The surface this binder covers on the target, fructose-2,6-bisphosphatase TIGAR B-like from Brachionus, is a patch of strands and neighbouring loops that mixes hydrophobic and charged side chains. The binder is a helical miniprotein of 75 residues. All structures and binding effects here are inferred by computation rather than observed.

Target sequence: MTAHKRNAKIIRLNFYLIRHAESVYNVSGKVQGHLDSELSQNGIEQAISVAKLLREKKFDFCFTSDLMRASHTAEYIIAENKFKENIKYLKEKLLRERNFGEVQGRDKSYFIEKAQEANVSFEDFIPNGAESKGEIVTRWKNFFENLCQKMWYESEKDELDIMVVSHGAFMRESIKFMLKNYNCEFNYDLKELDKSAPNSSVTRFYVIMETRPDCDYSICYIKFESFYDKSHLENLSETQCDL

Starting binder: GPSPAELEEARGAQIRLKELQEGHLNRAEKEGRSEAVKNRIKEFIAEVEAQIANKAPLEDAKALEEEFKAFIASQ

Here is the predicted structure of the unmutated complex.
Amino acid sequence: MTAHKRNAKIIRLNFYLIRHAESVYNVSGKVQGHLDSELSQNGIEQAISVAKLLREKKFDFCFTSDLMRASHTAEYIIAENKFKENIKYLKEKLLRERNFGEVQGRDKSYFIEKAQEANVSFEDFIPNGAESKGEIVTRWKNFFENLCQKMWYESEKDELDIMVVSHGAFMRESIKFMLKNYNCEFNYDLKELDKSAPNSSVTRFYVIMETRPDCDYSICYIKFESFYDKSHLENLSETQCDL
Amino acid sequence: GPSPAELEEARGAQIRLKELQEGHLNRAEKEGRSEAVKNRIKEFIAEVEAQIANKAPLEDAKALEEEFKAFIASQ
Repeated sequence: MTAHKRNAKIIRLNFYLIRHAESVYNVSGKVQGHLDSELSQNGIEQAISVAKLLREKKFDFCFTSDLMRASHTAEYIIAENKFKENIKYLKEKLLRERNFGEVQGRDKSYFIEKAQEANVSFEDFIPNGAESKGEIVTRWKNFFENLCQKMWYESEKDELDIMVVSHGAFMRESIKFMLKNYNCEFNYDLKELDKSAPNSSVTRFYVIMETRPDCDYSICYIKFESFYDKSHLENLSETQCDL
Repeated sequence: GPSPAELEEARGAQIRLKELQEGHLNRAEKEGRSEAVKNRIKEFIAEVEAQIANKAPLEDAKALEEEFKAFIASQ
């Protein structure tokens, strides 16, 4: 029997990566991690603003962290969307914020104090029970690569639009991972990755996938089309975005 | 002549081919490939841009894709 010749194809995945709207813990300066806090009143206004921005965009999927601040942001966006009946909505634990371990629920000053006690820079400090940067990157890699694989084999379309709603530290480390490990075009200041995305900001990138001779596909190219875009929030107050 | 749906399909394929070619050019630049290789990829990009501008049919996009992939494989 002759082996079946694999048809060549090119698939484009459009990603809209969105940090959840402001939470009450953002306002009070408490470390959240896996603790579940509600959107603040300003956060609701931010969620409505990003929902209006995206109202006419056709999405095939919305993936969100299952933590309430992220899922509620996603739900505001979906509820306003003119094409909401076409959106497959999924909650994903892999998209959760960094687990911050013992410092969750504490003020940022406590977190800083613990780093000082350990004689480690704040940036490099890992509280007891917290995830390392490597563990965050592993969760993103698993989510992202499994999603690309699923779209390659299951999609009837050569182009898909995907919304991802997640958290500051998780998104920052995920973007750093992508820039290091894929063929990326990123025309923005790398120093801006020292900060977390603003609440309700939108980062857009697309992924080009192609057939490979020695396996089914590769992720050929990732191009960032916007980065930490908060222009839709110009008339709203901002919270501190670090962490 | 091709239908409006067939023209829309052809344009989508040409845009994705251009983006694939841009990805290969970006990689060639980062890897320090020869100017000859990079310039040839730029010529492929110009060819697909001409197909888009001239509303070329899908078979032209497929032929160009095959030619491009053969070039890449030979490098």

Helix 1 of the binder makes most of the starting contacts. Its R16 and E19 form salt bridges with target D158 and R12, L17 and L20 lie against target I10, and H24 hydrogen-bonds to target E210. Further along, G23, N26, R27 and K30 meet the target loop at N183 and C184. From helix 3, E65 reaches target I10.

Each step makes replacements in the incumbent, the best design so far, and is judged against it.

## Step 1

What consequence does L20->F + K69->L have for binding?

Prediction: Binding becomes much weaker, and the starting design remains the incumbent.

Binder L20 nestles among target I10, I208, E210 and C220, whereas K69 on helix 3 only grazes the target. The variant cannot be placed reliably, so its contacts are unknown. A rigid aromatic ring may be too bulky for leucine's site.

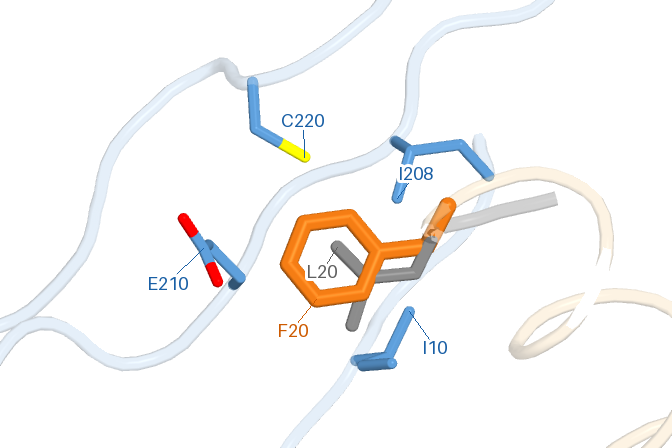
L20->F beside target I10, I208, E210 and C220, with the old side chain gray, the new one orange and target residues blue. These views use one predicted model apiece and draw its polar contacts as dashes; some don't hold up in repeat predictions, and the text doesn't count them.

## Step 2

Would L17->Y + L20->I be a step backward for this binder?

Prediction: Yes, binding worsens greatly, and the pair is dropped.

Both leucines contact target I10, and no dependable binding arrangement emerges without them. Tyrosine adds bulk and a hydroxyl, while isoleucine branches closer to the backbone. Either could spoil a close hydrophobic fit.

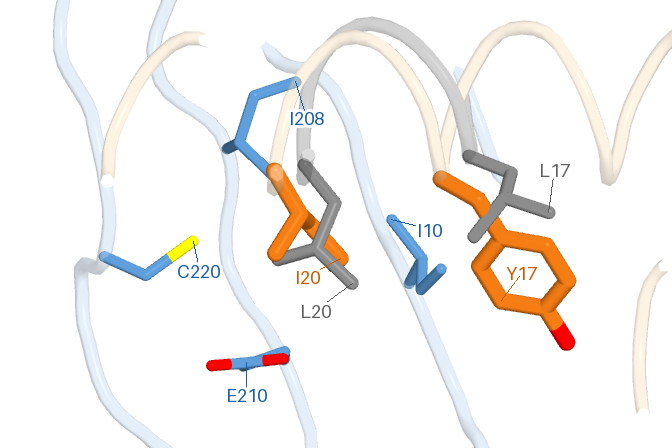
L20->I + L17->Y with target I10, I208, E210 and C220.

## Step 3

How would you characterise the binding outcome of L17->F + G23->S + R27->E?

Prediction: Severely impaired binding, so the incumbent stays.

The backbone of binder G23 hydrogen-bonds to target N183, and R27 bonds to the backbone of target C220. The variant's position is uncertain. Serine may crowd the close approach that glycine allows, though the charge reversal or the larger ring near target I10 could also matter.

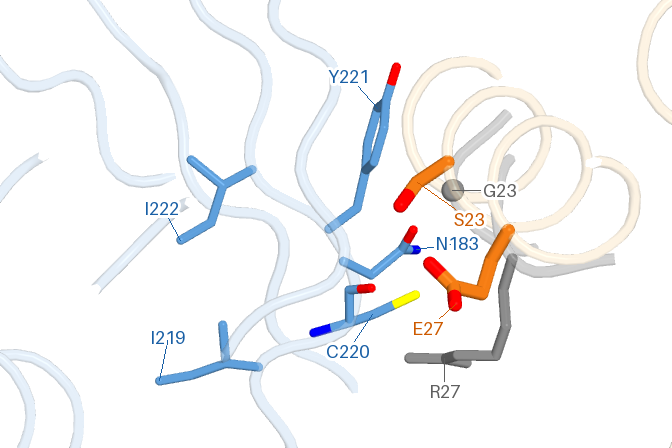
R27->E + G23->S, overlaid on the incumbent's pose, near target N183, C220 and Y221.

## Step 4

What impact does E19->D + G23->I + K30->R have on binding strength?

Prediction: Binding strength falls sharply, and nothing is kept.

Binder E19 pairs with target R12 and lies along Y206 and I208, while K30 bonds to the backbone of target C184. No trustworthy complex is found for the variant. Although both charges are preserved, aspartate may fall short of its partner, and isoleucine may push helix 1 off the loop.

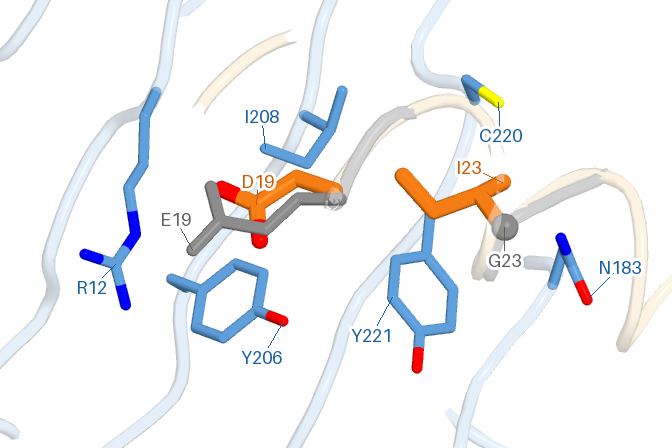
E19->D + G23->I, overlaid on the incumbent's pose, near target R12, N183, Y206 and I208.

## Step 5

Is L17->F + E19->H + N26->M likely to be harmful to binding?

Prediction: Yes, likely very harmful, and the incumbent stands.

Binder N26 hydrogen-bonds to target N183 and the C184 backbone, a role methionine is ill equipped for. Histidine removes the negative charge facing target R12, and phenylalanine adds bulk by target I10. Any of these might explain why the variant has no reliable placement.

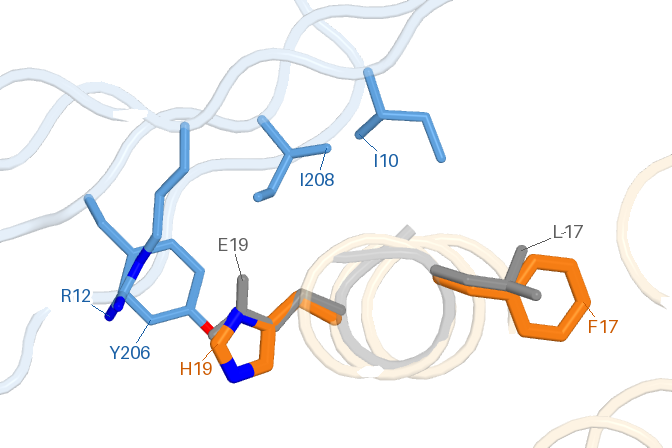
E19->H + L17->F, overlaid on the incumbent's pose, near target I10, R12, Y206 and I208.

## Step 6

How does R16->K + N26->L + K30->E look for binding?

Prediction: Poor; binding deteriorates badly, and the variant is discarded.

Besides pairing with target D158, binder R16 hydrogen-bonds to the target's I10 backbone. Lysine keeps the charge but lacks arginine's broad bonding group, and neither leucine nor glutamate offers a side-chain donor to the target loop. The new contacts are undetermined, but polar links may fail at both ends of the interface.

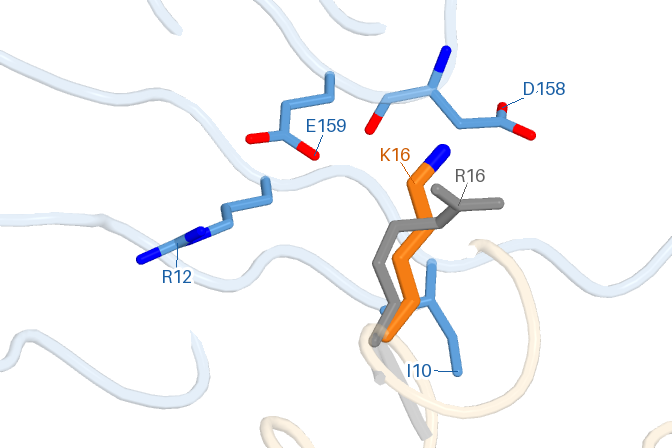
R16->K, overlaid on the incumbent's pose, near target I10, R12, D158 and E159.

## Step 7

What consequence does R27->K + R40->K have for binding?

Prediction: Binding becomes stronger, and both replacements enter the incumbent.

Binder R27 rests on target N183 and bonds to the C220 backbone, whereas K27 merely brushes N183. Position 40, on helix 2, has no lasting target contact with either side chain. The contacts do not explain the gain, and neither replacement can be credited alone.

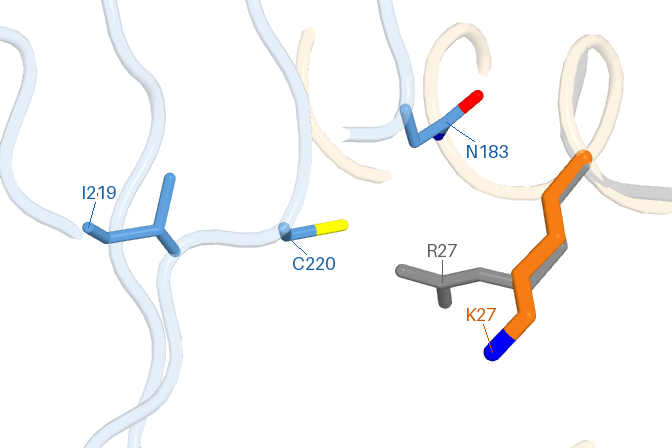
R27->K with target N183, I219 and C220.

## Step 8

Would R16->H + L17->A set this binder back?

Prediction: Yes, binding worsens drastically, so neither is retained.

Histidine is shorter than arginine and mostly neutral, making it an unlikely salt-bridge partner for target D158. Alanine offers target I10 far less surface than leucine does. These probable losses fit a variant with no convincing bound position.

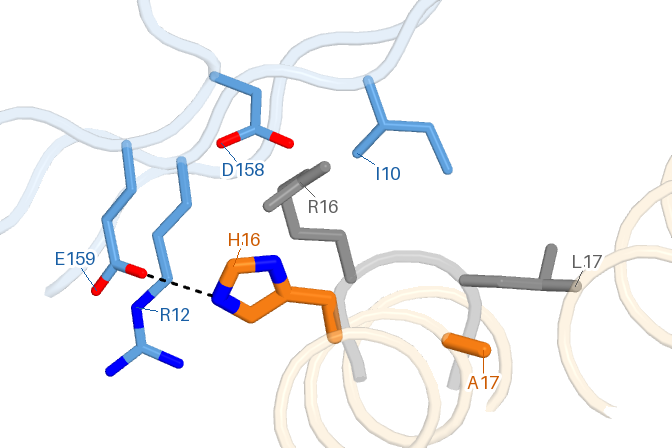
R16->H + L17->A with target I10, R12, D158 and E159.

## Step 9

How would you characterise the binding outcome of N26->H + E65->L + K69->R?

Prediction: Improved binding, and all three are carried forward.

Binder H26 keeps the hydrogen bond to target N183 and the contact with Y221, and adds packing against E185. Positions 26 and 30 both lose their bonds to the target's C184 backbone. On helix 3, L65 covers target A8 as well as I10, and R69 settles against A8, which lysine only skims. Leucine plausibly suits this nonpolar spot better than glutamate, but the three effects are not separated.

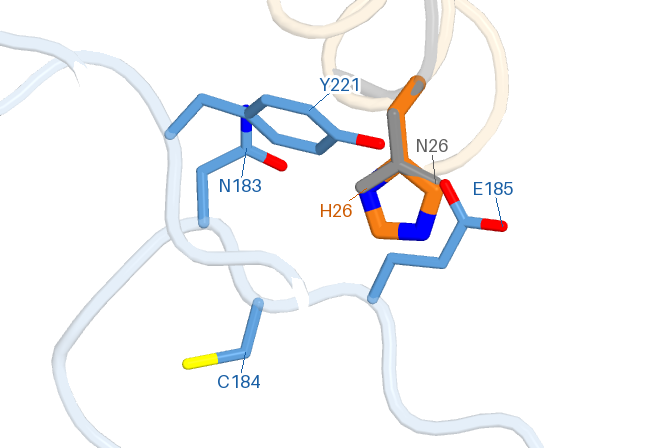
N26->H with target N183, C184, E185 and Y221.

## Step 10

What impact does L20->R + K27->S + E66->W have on binding strength?

Prediction: Binding strength drops steeply, leaving the incumbent in place.

Binder K27 and helix 3's E66 make only glancing contact, with target N183 and A8 respectively. Suspicion therefore falls on position 20, where arginine would bring a charge between target I10 and I208. There is no reliable model of the complex to confirm this.

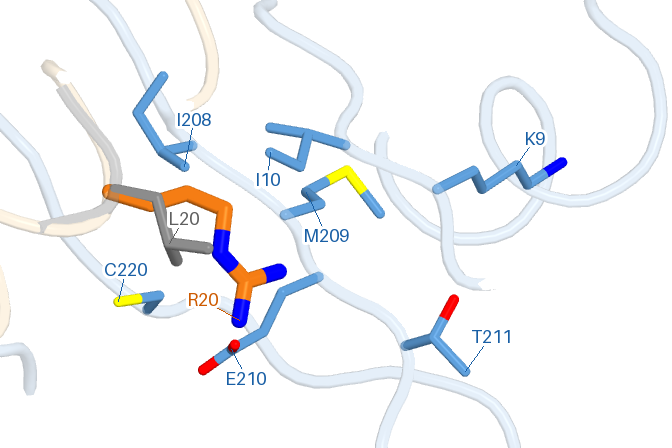
L20->R, overlaid on the incumbent's pose, near target I10, I208, E210 and C220.

## Step 11

Is E22->A + L65->D + R69->V likely to be harmful to binding?

Prediction: Yes, likely harmful, and the set is rejected.

Binder D65 scarcely reaches target A8 and I10, and V69 has no steady contact. Position 22 on helix 1 is marginal before and after, while binder E19 loses its packing against target R12. A short, charged aspartate seems a poor cover for nonpolar residues, and the looser hold of helix 3 may account for the decline.

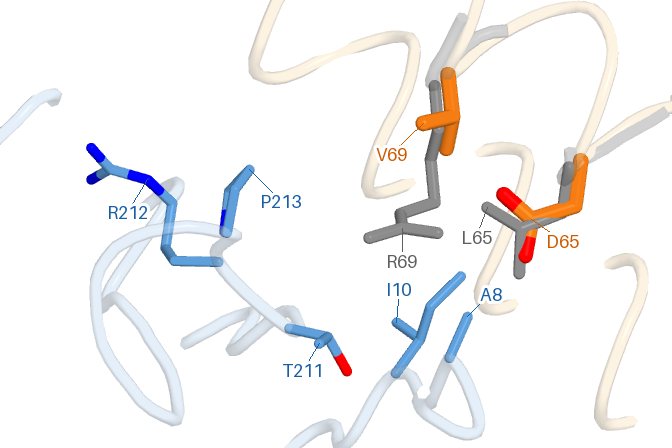
R69->V + L65->D with target A8, I10, T211, R212 and P213.

## Step 12

How does L20->K + G23->Y + E66->D look for binding?

Prediction: Very poor; binding deteriorates heavily, and the incumbent is unchanged.

Lysine would put a charge into leucine's largely hydrophobic site, and tyrosine a large ring where glycine approaches target N183. Either seems more disruptive than shortening the peripheral E66, though the variant cannot be positioned with confidence.

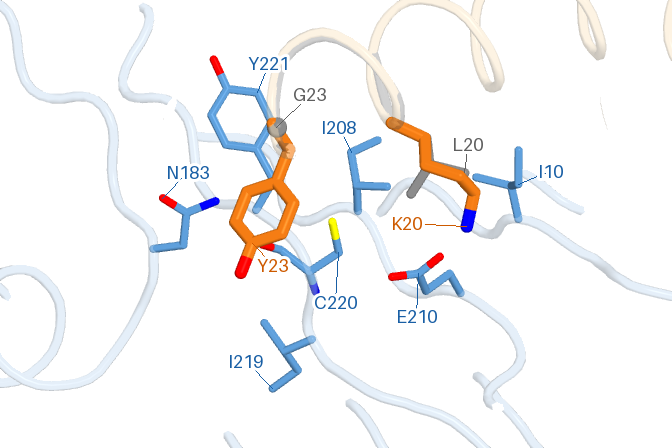
L20->K + G23->Y, overlaid on the incumbent's pose, near target I10, N183, I208 and C220.

## Step 13

What consequence does E19->T + G23->N + R69->Y have for binding?

Prediction: Binding becomes far weaker, and none is adopted.

Threonine cannot reproduce glutamate's salt bridge to target R12, asparagine may crowd target N183, and tyrosine replaces the arginine resting on target A8. Without a credible bound structure, the blame cannot be divided.

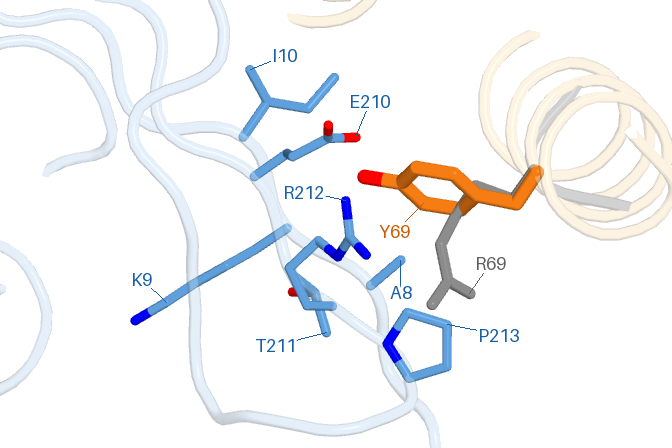
R69->Y, overlaid on the incumbent's pose, near target A8, K9, E210 and T211.

## Step 14

Would H26->K + R69->K be a step backward for this binder?

Prediction: Yes, binding worsens greatly, so H26 and R69 stay.

Binder K69 trades packing on target A8 for a salt bridge with E210 and a hydrogen bond to the T211 backbone. K26, however, loses the bond to target N183 and hardly meets E185 or Y221. The loss at the loop may outweigh the additions, a reminder that a new salt bridge does not guarantee a better design.

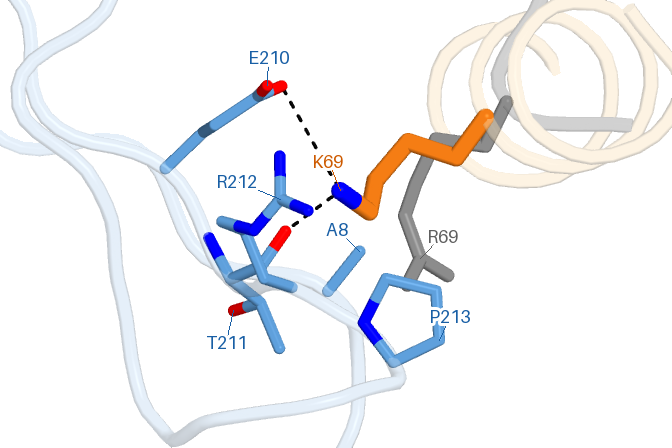
R69->K with target A8, E210 and T211.

## Step 15

How would you characterise the binding outcome of H26->N + A46->K?

Prediction: Essentially unchanged binding, and the incumbent is retained.

Binder N26 keeps the contacts with target N183 and Y221, gives up E185 and, along with K30, regains a bond to the target's C184 backbone. Position 46 on helix 2 stays off the interface. Asparagine and histidine thus appear comparable here, which hints that the gain in step 9 owes more to helix 3.

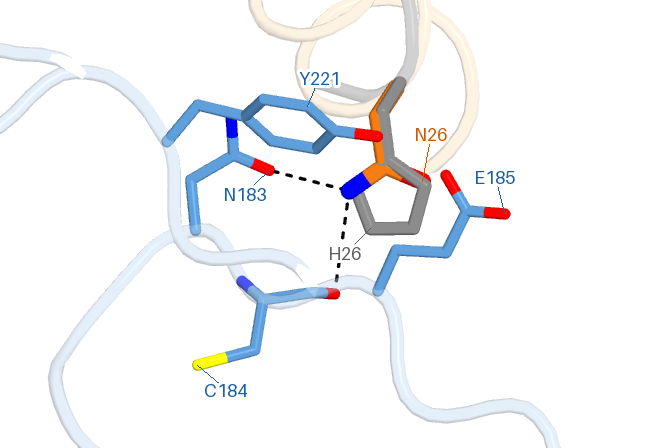
H26->N with target N183, C184, E185 and Y221.

## Step 16

What impact does R16->L + E19->K + G23->Q have on binding strength?

Prediction: Binding strength decreases severely, and the variant is set aside.

Leucine cannot pair with target D158, lysine would face the like charge of target R12, and glutamine needs room that glycine does not. No secure placement is found, consistent with losing both salt bridges and crowding the loop.

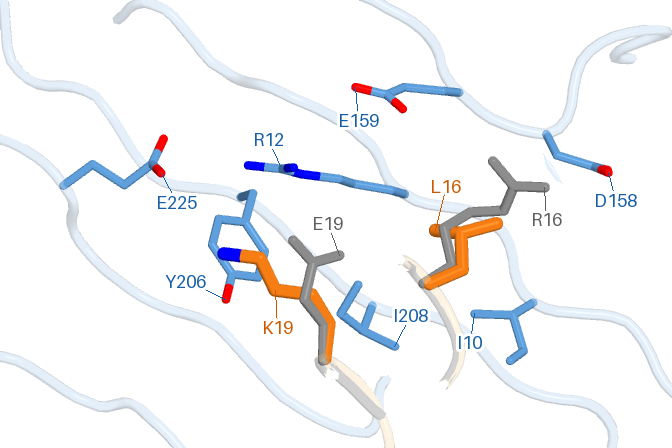
R16->L + E19->K, overlaid on the incumbent's pose, near target R12, D158, Y206 and I208.

## Step 17

Is A53->K + E67->D likely to be harmful to binding?

Prediction: No, likely neutral, and the incumbent stays.

Binder positions 53 on helix 2 and 67 on helix 3 make no sustained target contact before or after, which probably explains why their charge and length matter little.

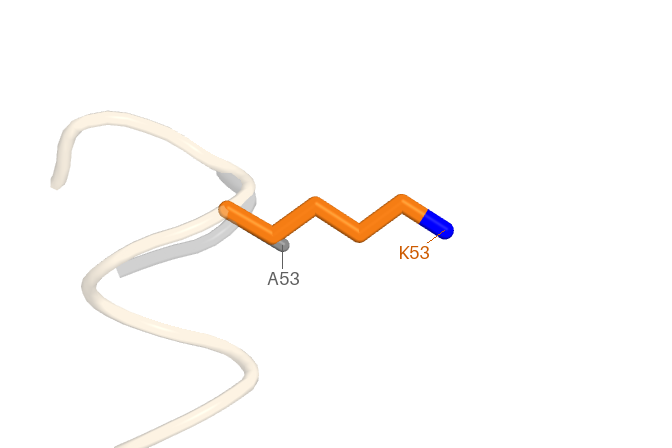
A53->K, with no target residue close enough to be drawn.

## The resulting design

The best design overall comes from step 9 and carries N26->H + R27->K + R40->K + E65->L + K69->R. It is predicted to bind far better than the start, with a confidently modelled interface.

Final binder: GPSPAELEEARGAQIRLKELQEGHLHKAEKEGRSEAVKNKIKEFIAEVEAQIANKAPLEDAKALLEEFRAFIASQ

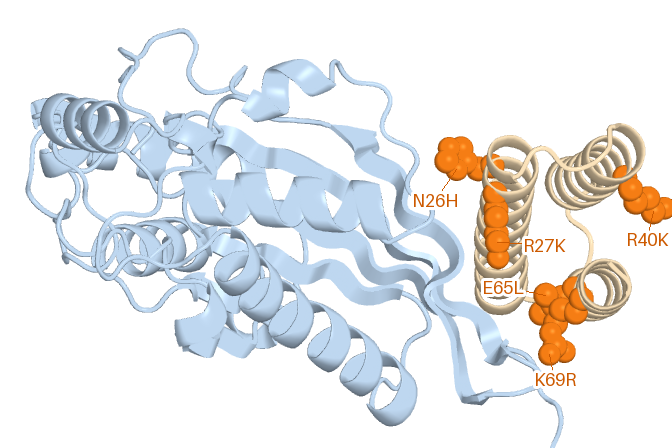
The whole final complex, with the target pale blue, the binder pale orange and side chains that differ from the start as orange spheres.

The predictions favor a binder whose helix 1 carries the interface: R16 and E19 to complement target D158 and R12, leucines at 17 and 20 for the hydrophobic patch around target I10, and glycine at 23 beside target N183. Binder H24 bonds to target E210, though no alternative is tested. Position 26 appears to need a compact hydrogen-bonding partner for target N183, either histidine or asparagine. On helix 3, the favored combination is L65 and R69 over target A8, with the leucine also covering I10. Lysines at 27 and 40 are favored as a pair, for no evident structural reason.

Because replacements always come in groups, the cautions for single positions are inferences. The predictions argue against any side chain at 23, aromatic, beta-branched or charged residues at 20, and enlarging or shrinking L17. They also discourage disturbing either salt bridge, even conservatively, and placing lysine at 26 or aspartate at 65.